# Fitting a nanobody to a Knr4/Smi1-like domain

Let's begin with the surface that the binder covers. Our target is a Knr4/Smi1-like domain-containing protein from Prevotellaceae, and the site is a patch of strands bearing aromatic side chains, bordered by loops rich in aspartate and glutamate.

Here is the target: MDFQVLSKAKADIHSIEQELSVSIPADYKAFLIEHNGICTENTIVRIEAIEEETLLNVLFGSDPQLNRALTLEYWNTEYKDDIPESALLIGDFQDGGFLLLIPAGNDKGVYYYDHAYTFESSDDDGNTYFLADTFDAFINSLK

And here is our starting binder, a nanobody: EVQLVESGGGVVQPGGSLRLSCVASRISSDLRLMAWYRQTPGNQRDWLATIFESGDTLYADSVKGRFTVSRDNAKNTVYLQMNSLRPEDTALYYCRDNVYGYWGQGTLVTVSS

Predicted structure:
Amino acid sequence: MDFQVLSKAKADIHSIEQELSVSIPADYKAFLIEHNGICTENTIVRIEAIEEETLLNVLFGSDPQLNRALTLEYWNTEYKDDIPESALLIGDFQDGGFLLLIPAGNDKGVYYYDHAYTFESSDDDGNTYFLADTFDAFINSLK
Amino acid sequence: EVQLVESGGGVVQPGGSLRLSCVASRISSDLRLMAWYRQTPGNQRDWLATIFESGDTLYADSVKGRFTVSRDNAKNTVYLQMNSLRPEDTALYYCRDNVYGYWGQGTLVTVSS
């Protein structure tokens, strides 16, 4: 997977967990510490339930100097009422969908979350599809 | 091969209620990530609600507050409770396994004024 790191600053995991009221799983935490957000152009993700492929765009970072649209804090605040309480939006796709992480419990996993991103749309296409059991399983499946 | 079978559709008056059921034919179908959709003639299927293995749920804005999805794992069944039904809720209703992409055959709901 070819990517560019969004921030050279070290992610403050404690601050993220406190602000967003989530517990980040160890594998995603290690990724955030090593790469505080990434962007990529040609990384294919397959969604088995709909037999489609899409392109990963951004894995969000956490840095006050980043454009807010590249940050964990912005998207998880904006979508707080639209996702499960324990879930975390961790990235997006070029088609406008989100990468959703549920860090623990029976629903632990990584999902594609297709929520229409318009304020005035009468169409609400919030579809959720399973991608992988863990963050590491998801990342290791990418080429 | 897994079959999903919807039932509970019918004709109701506006303001009425219906409960739809979705039964998986095979236990290997774990119901890990299930969803309800509906389709009106000449249109694509619209997503309504998703239910996770834990029972956590997501809803489309058009049905939030009126529809409730639930599950009974002992019966390998997912339910859609529809309240305050409107004529625009008239559609063919489907359940789907959003891990593997299996569809049910659908059950018809008609809300007639």

We number residues sequentially along each chain, without an antibody numbering scheme. At the outset, the binder's first recognition loop, CDR1, lies against target Tyr111 and the strand from Thr128 to Phe130. CDR2 covers target Pro84, Ile102 and Asp107, CDR3 meets that same strand and target Ala49, and the framework rests on the target loop from Asp124 to Asn127.

All the structures and binding effects we discuss are computed predictions, so please don't take them for experimental results. Each trial alters the best design so far, the incumbent, and is ranked against it.

## 1. Arg32 to Tyr

We start in the binder's CDR1 with Arg32 to Tyr, and the variant ranks far worse. The arginine lies against target Phe130 and forms a salt bridge with Asp133. With tyrosine, the binder cannot be placed reliably, so we have no new contacts to inspect. A stiff, neutral ring may be a poor substitute for a flexible, positive side chain here.

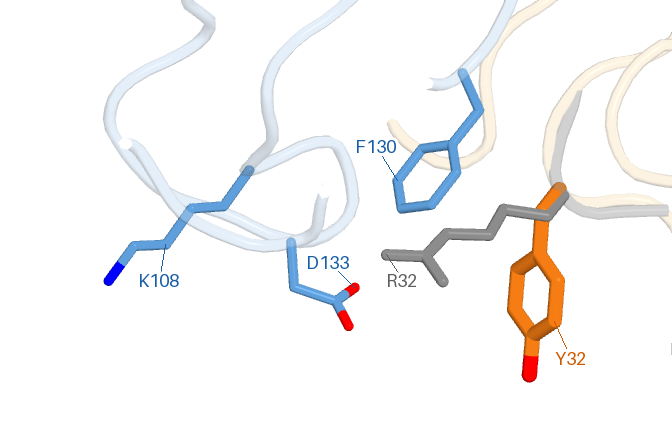
Arg32 to Tyr is laid onto the incumbent's pose, with the old side chain in gray, the new one in orange, and target Lys108, Phe130 and Asp133 in blue. The close-ups each come from a single predicted structure, whose polar contacts are dashed; the text counts only contacts that most of the models share.

## 2. Arg32 to Leu and Phe52 to His

Now take Arg32 to Leu together with Phe52 to His, in CDR2. This pair ranks far worse, and its pose is uncertain. Leucine cannot make the arginine's salt bridge. Histidine brings a smaller, more polar ring to where phenylalanine touches target Pro84, Ile102, Asp107, Tyr111 and Thr128. Either change could be responsible, or both.

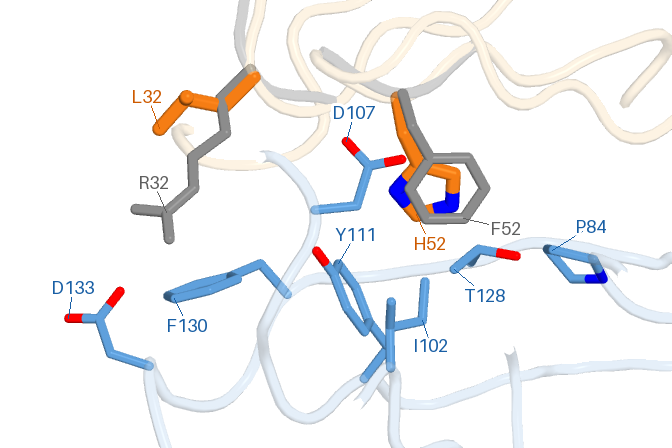
Arg32 to Leu and Phe52 to His are overlaid on the incumbent's pose, among target Pro84, Ile102, Tyr111, Phe130 and Asp133.

## 3. Leu33 to Met

Changing Leu33 to Met, in CDR1, gives a design that ranks far worse. The leucine nestles among target Tyr111, Thr128, Tyr129 and Phe130, while the methionine variant finds no dependable placement. Both side chains are hydrophobic, so we can infer that shape matters: this aromatic patch may prefer compact, branched leucine to a longer, more flexible chain.

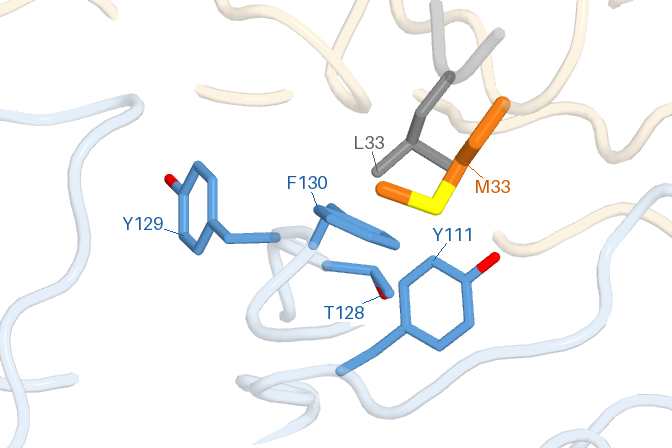
Leu33 to Met is shown with target Tyr111, Thr128, Tyr129 and Phe130.

## 4. Asn98 to Gln

Over in CDR3, Asn98 to Gln ranks better and becomes the incumbent. Both residues hydrogen-bond to the backbone of target Thr128, lean on Tyr129, and pair backbone to backbone with Phe130. Glutamine's extra methylene might let the amide sit more comfortably, but the unchanged contacts don't explain the gain.

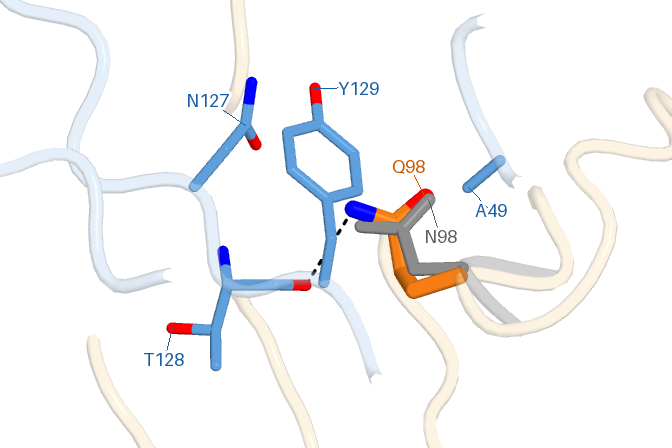
Asn98 to Gln appears beside target Ala49, Asn127, Thr128 and Tyr129.

## 5. Leu33 to Met, with Gln98 in place

Leu33 to Met comes up again, now in the binder carrying Gln98, and it ranks far worse. Leucine's fit against target Tyr111 and the neighboring strand once more gives way to an unreliable pose. The change in CDR3 evidently does nothing to make methionine acceptable.

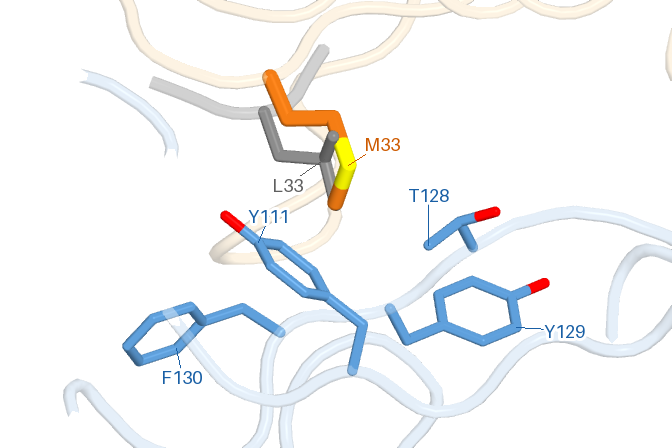
Leu33 to Met is drawn against target Tyr111 and Thr128 through Phe130.

## 6. Leu33 to Met and Val99 to Ile

Combine Leu33 to Met with Val99 to Ile, in CDR3, and the result ranks far worse. Both original residues touch target Phe130, and we cannot say with confidence where their replacements sit. Since the methionine alone causes a large drop, we learn little about the isoleucine.

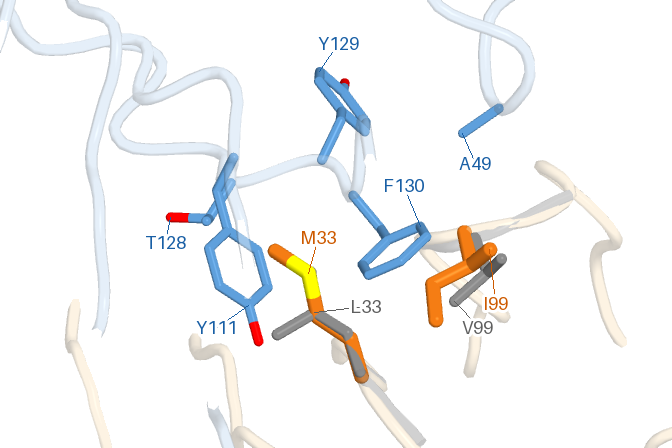
Leu33 to Met and Val99 to Ile are laid onto the incumbent's pose near target Ala49, Tyr111, Tyr129 and Phe130.

## 7. Phe52 to Trp

Back in CDR2, Phe52 to Trp ranks better, and we carry it forward. In the incumbent, phenylalanine contacts target Pro84, Ile102, Asp107 and Tyr111. Tryptophan keeps all of these and reaches Thr128, recovering a contact seen in the starting design. Its larger ring system probably fills this mostly hydrophobic patch more completely.

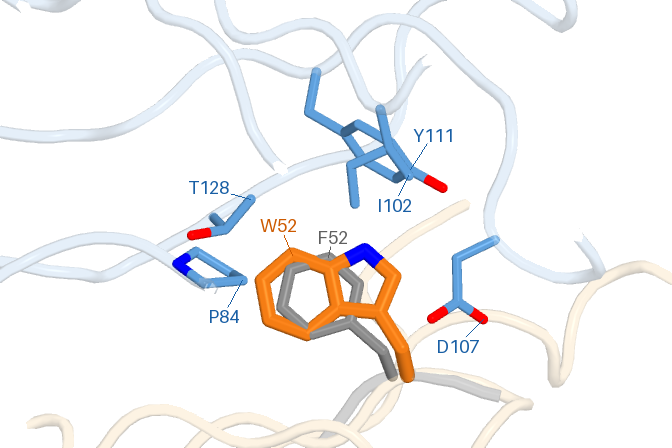
Phe52 to Trp is shown among target Pro84, Ile102, Asp107, Tyr111 and Thr128.

## 8. Arg32 to Lys and Glu53 to Lys

This trial pairs Arg32 to Lys, in CDR1, with Glu53 to Lys, in CDR2. The design ranks better, so both lysines stay. Binder Lys32 gives up the salt bridge to target Asp133 but still touches Phe130, adds contact with Asp107, and hydrogen-bonds to the backbones of Asn106 and Lys108. Binder position 53 keeps its backbone hydrogen bond to target Asp107.

Swapping a negative charge for a positive one beside that aspartate is plausibly helpful, as are the new hydrogen bonds. Because the changes arrive together, we can't assign the credit.

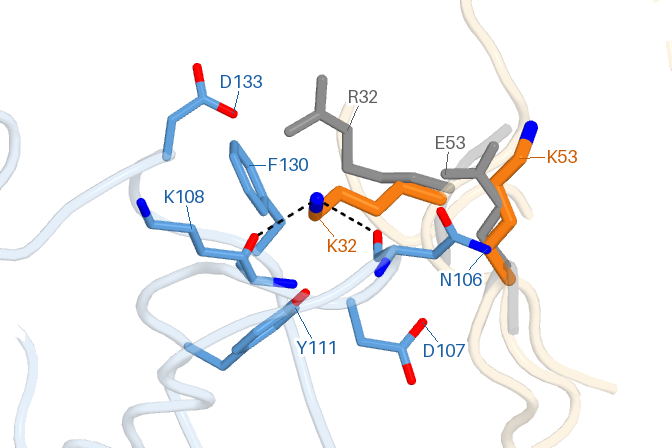
Arg32 to Lys and Glu53 to Lys appear with target Asn106, Asp107, Lys108, Phe130 and Asp133.

## 9. Lys32 to His

With Lys32 to His, the binder ranks worse, and lysine remains. Histidine still touches target Asp107 and Phe130, and it both contacts and hydrogen-bonds to Tyr111, but the bonds to the Asn106 and Lys108 backbones disappear. Elsewhere, binder Trp47 gains contact with target Asp124 and Asp125, while binder Asp46 comes near the similarly charged target Asp123. Taken with the earlier variants, this suggests that position 32 is best served by a long, positive side chain.

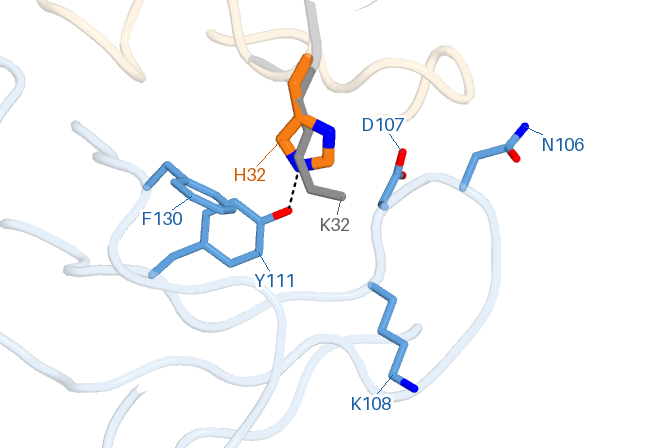
Lys32 to His is drawn with target Asn106, Asp107, Lys108, Tyr111 and Phe130.

## 10. Ser28 to Thr and Thr57 to Ala

Next come Ser28 to Thr, in CDR1, and Thr57 to Ala, in CDR2. Together they rank better and give us a new incumbent. Neither position has a lasting contact with the target, before or after, although binder Gln98 picks up a hydrogen bond to target Asn127. The effect may be indirect, perhaps through loop shape, and we can't tell which change produces it.

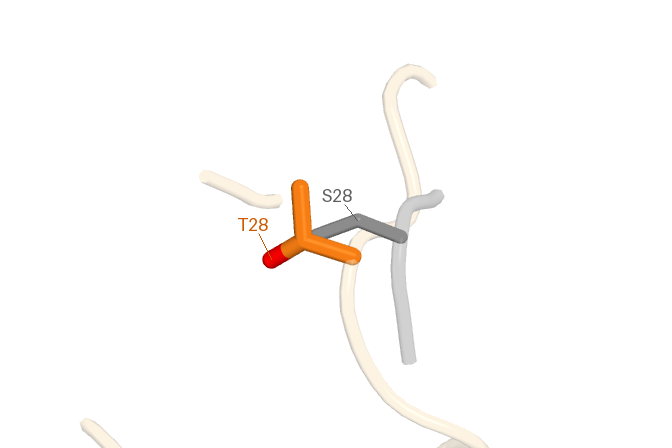
Ser28 to Thr is shown with no target residue near enough to draw.

## 11. Arg96 to Tyr

At the base of CDR3, Arg96 to Tyr ranks far worse. Look only at that position and you would miss the difference, because either residue hydrogen-bonds to the backbone of target Ala49. But binder Gln98 loses its backbone pairing with target Phe130. The bulky ring may nudge CDR3 away from the strand, and removing a positive charge may also be costly on this acidic surface.

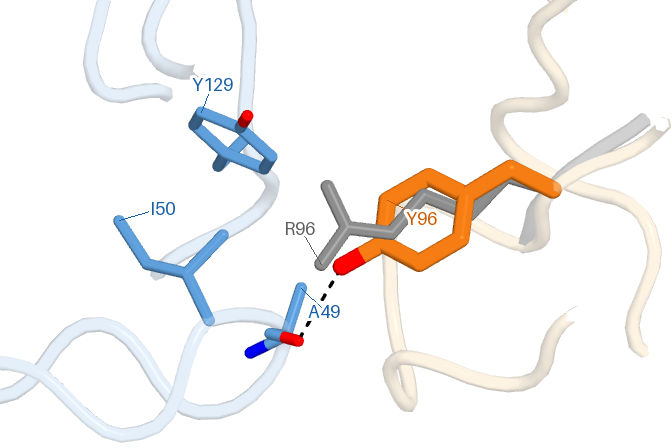
Arg96 to Tyr appears alongside target Ala49, Ile50 and Tyr129.

## 12. Tyr59 to Val, Gln98 to Asn and Tyr100 to Glu

Here we have Tyr59 to Val in CDR2, with Gln98 to Asn and Tyr100 to Glu in CDR3. The combination ranks better, and all three are kept. Binder position 59 loses a glancing contact with target Asp125, while position 100 still only grazes target Glu48 and Ala49. Binder Asn98 drops the hydrogen bond to target Asn127 but holds on to the strand.

Much of the movement is elsewhere. Binder Lys32 gains a salt bridge with target Asp133, binder Tyr37 settles against target Asn127, and binder Thr50 hydrogen-bonds to the backbone of target Gly126. In exchange, Lys32 loses its bond to the target's Asn106 backbone, and binder Val99 loses a backbone pairing with target Ala49. The interface seems to have resettled, so we shouldn't conclude that asparagine itself beats glutamine, which ranked better when tested alone.

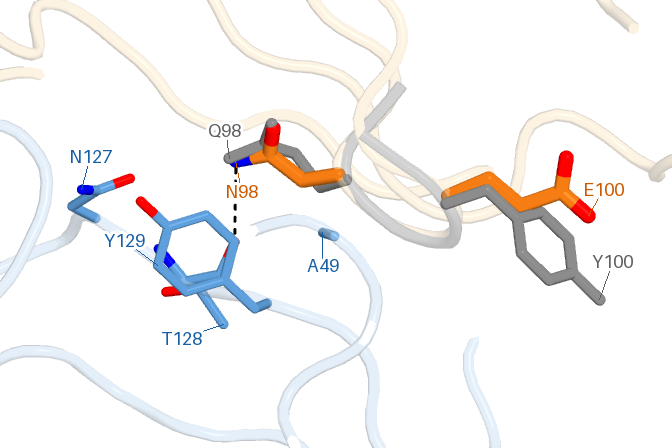
Gln98 to Asn and Tyr100 to Glu are shown with target Ala49, Asn127, Thr128 and Tyr129.

## 13. Trp52 to Val and Glu100 to Trp

A binder with both Trp52 to Val and Glu100 to Trp ranks far worse. Its placement is too uncertain for us to read contacts. Valine is probably too small to cover the patch around target Pro84, Ile102 and Tyr111 as tryptophan does. Still, a large ring at position 100, which previously just brushed target Glu48 and Ala49, could contribute too.

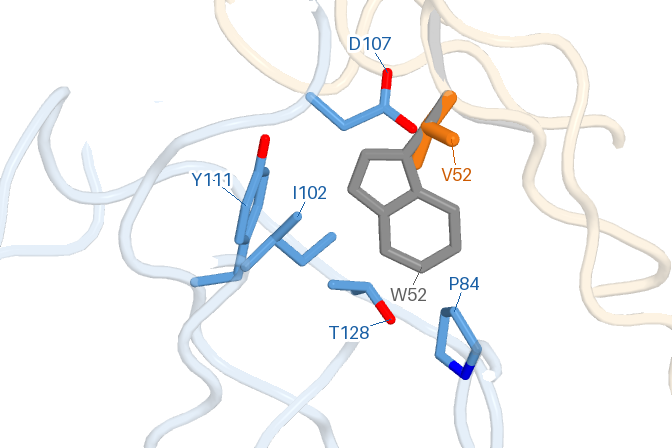
Trp52 to Val is overlaid on the incumbent's pose amid target Pro84, Ile102, Asp107, Tyr111 and Thr128.

## 14. Val99 to Met

Val99 to Met, in CDR3, leaves the ranking about level, and the incumbent keeps its valine. Both side chains rest on target Phe130. That contact appears less demanding of shape than the one at binder position 33, where methionine brings a steep fall.

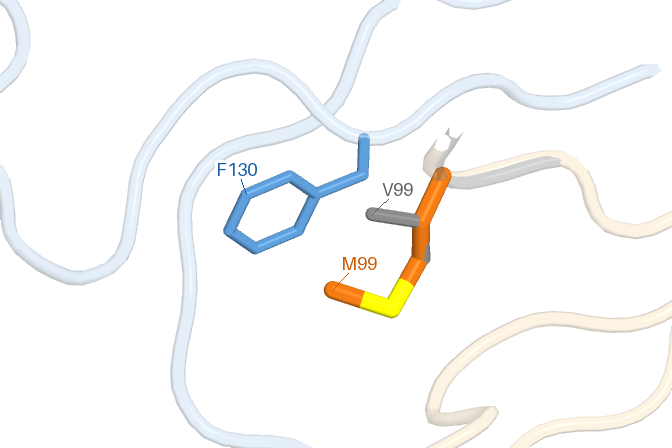
Val99 to Met is drawn next to target Phe130.

## 15. Gly101 to Ile

Further along CDR3, Gly101 to Ile ranks far worse. Glycine hardly reaches target Ala49, whereas isoleucine presses against both Ala49 and Glu51. Binder Leu58 also gains contact with target Tyr113, while binder Trp47 loses contact with target Asp124. Notice that added contact need not improve a design. Perhaps the loop depends on glycine's backbone freedom, though the contacts alone don't account for so large a drop.

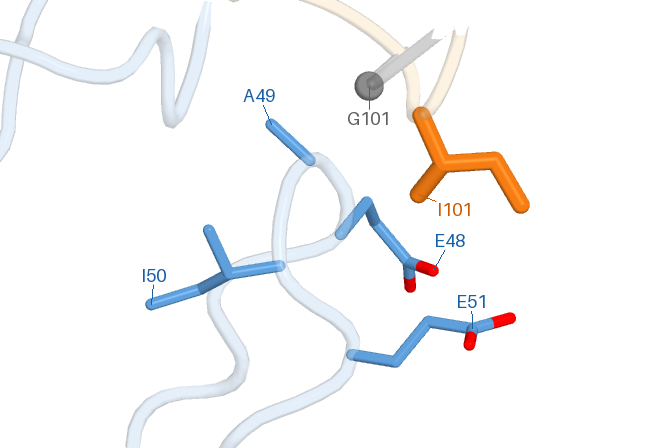
Gly101 to Ile appears beside target Glu48, Ala49, Ile50 and Glu51.

## 16. Leu58 to Phe, Val99 to Ile and Glu100 to Gln

Put Leu58 to Phe in CDR2 together with Val99 to Ile and Glu100 to Gln in CDR3, and the design ranks far worse. No trustworthy pose emerges. In the incumbent, Leu58 fits against target Ile83, Pro84 and Gly126, Val99 meets target Phe130, and Glu100 skims target Glu48 and Ala49. Phenylalanine might crowd its site, but none of these changes is tested alone.

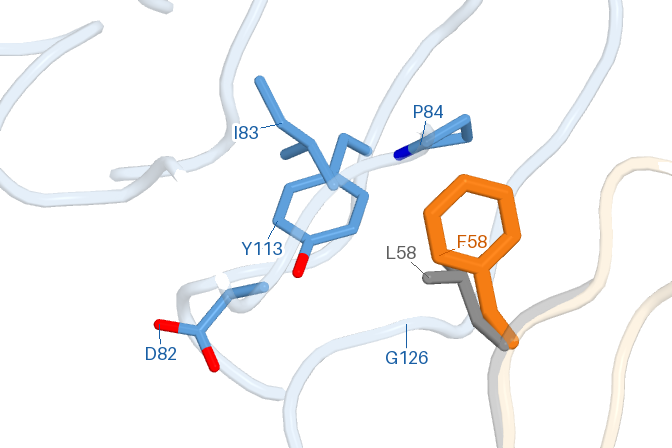
Leu58 to Phe is laid onto the incumbent's pose near target Asp82, Ile83, Pro84, Tyr113 and Gly126.

## What this target wants from a binder

The best design overall is the one from trial 12: EVQLVESGGGVVQPGGSLRLSCVASRITSDLKLMAWYRQTPGNQRDWLATIWKSGDALVADSVKGRFTVSRDNAKNTVYLQMNSLRPEDTALYYCRDNVEGYWGQGTLVTVSS

It ranks far better than the start, and its interface is predicted with confidence. It carries Ser28 to Thr, Arg32 to Lys, Phe52 to Trp, Glu53 to Lys, Thr57 to Ala, Tyr59 to Val and Tyr100 to Glu, with position 98 back at asparagine.

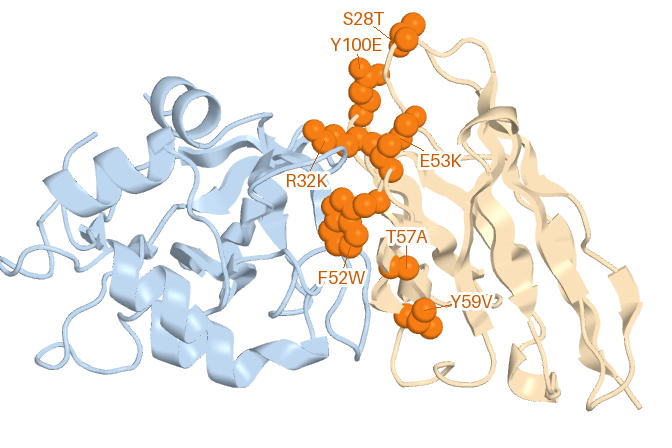
The whole final complex shows the target in pale blue, the binder in pale orange, and side chains that differ from the start as orange spheres.

The predictions favor a closely fitted hydrophobic center: leucine at binder position 33 against the aromatic strands, and a large aromatic at 52, with tryptophan the best of those tried. Beside it, they favor a flexible positive side chain at 32, near target Asp107 and Asp133. Lysine at 53 fits that theme, though it is never tested alone.

In CDR3, the favored designs keep arginine at 96, which in the final complex forms a salt bridge with target Glu120. They have an amide side chain at 98, with its backbone paired to target Phe130, and they accept valine or methionine at 99. Binder Tyr37, Trp47, Ser54 and Leu58 also support the modelled interface, although no trial isolates their contributions.

As for what to avoid, the predictions argue against tyrosine or histidine at 32, methionine at 33, tyrosine at 96 and isoleucine in place of Gly101. More tentatively, since the evidence comes from combined changes, they also discourage a smaller side chain at 52.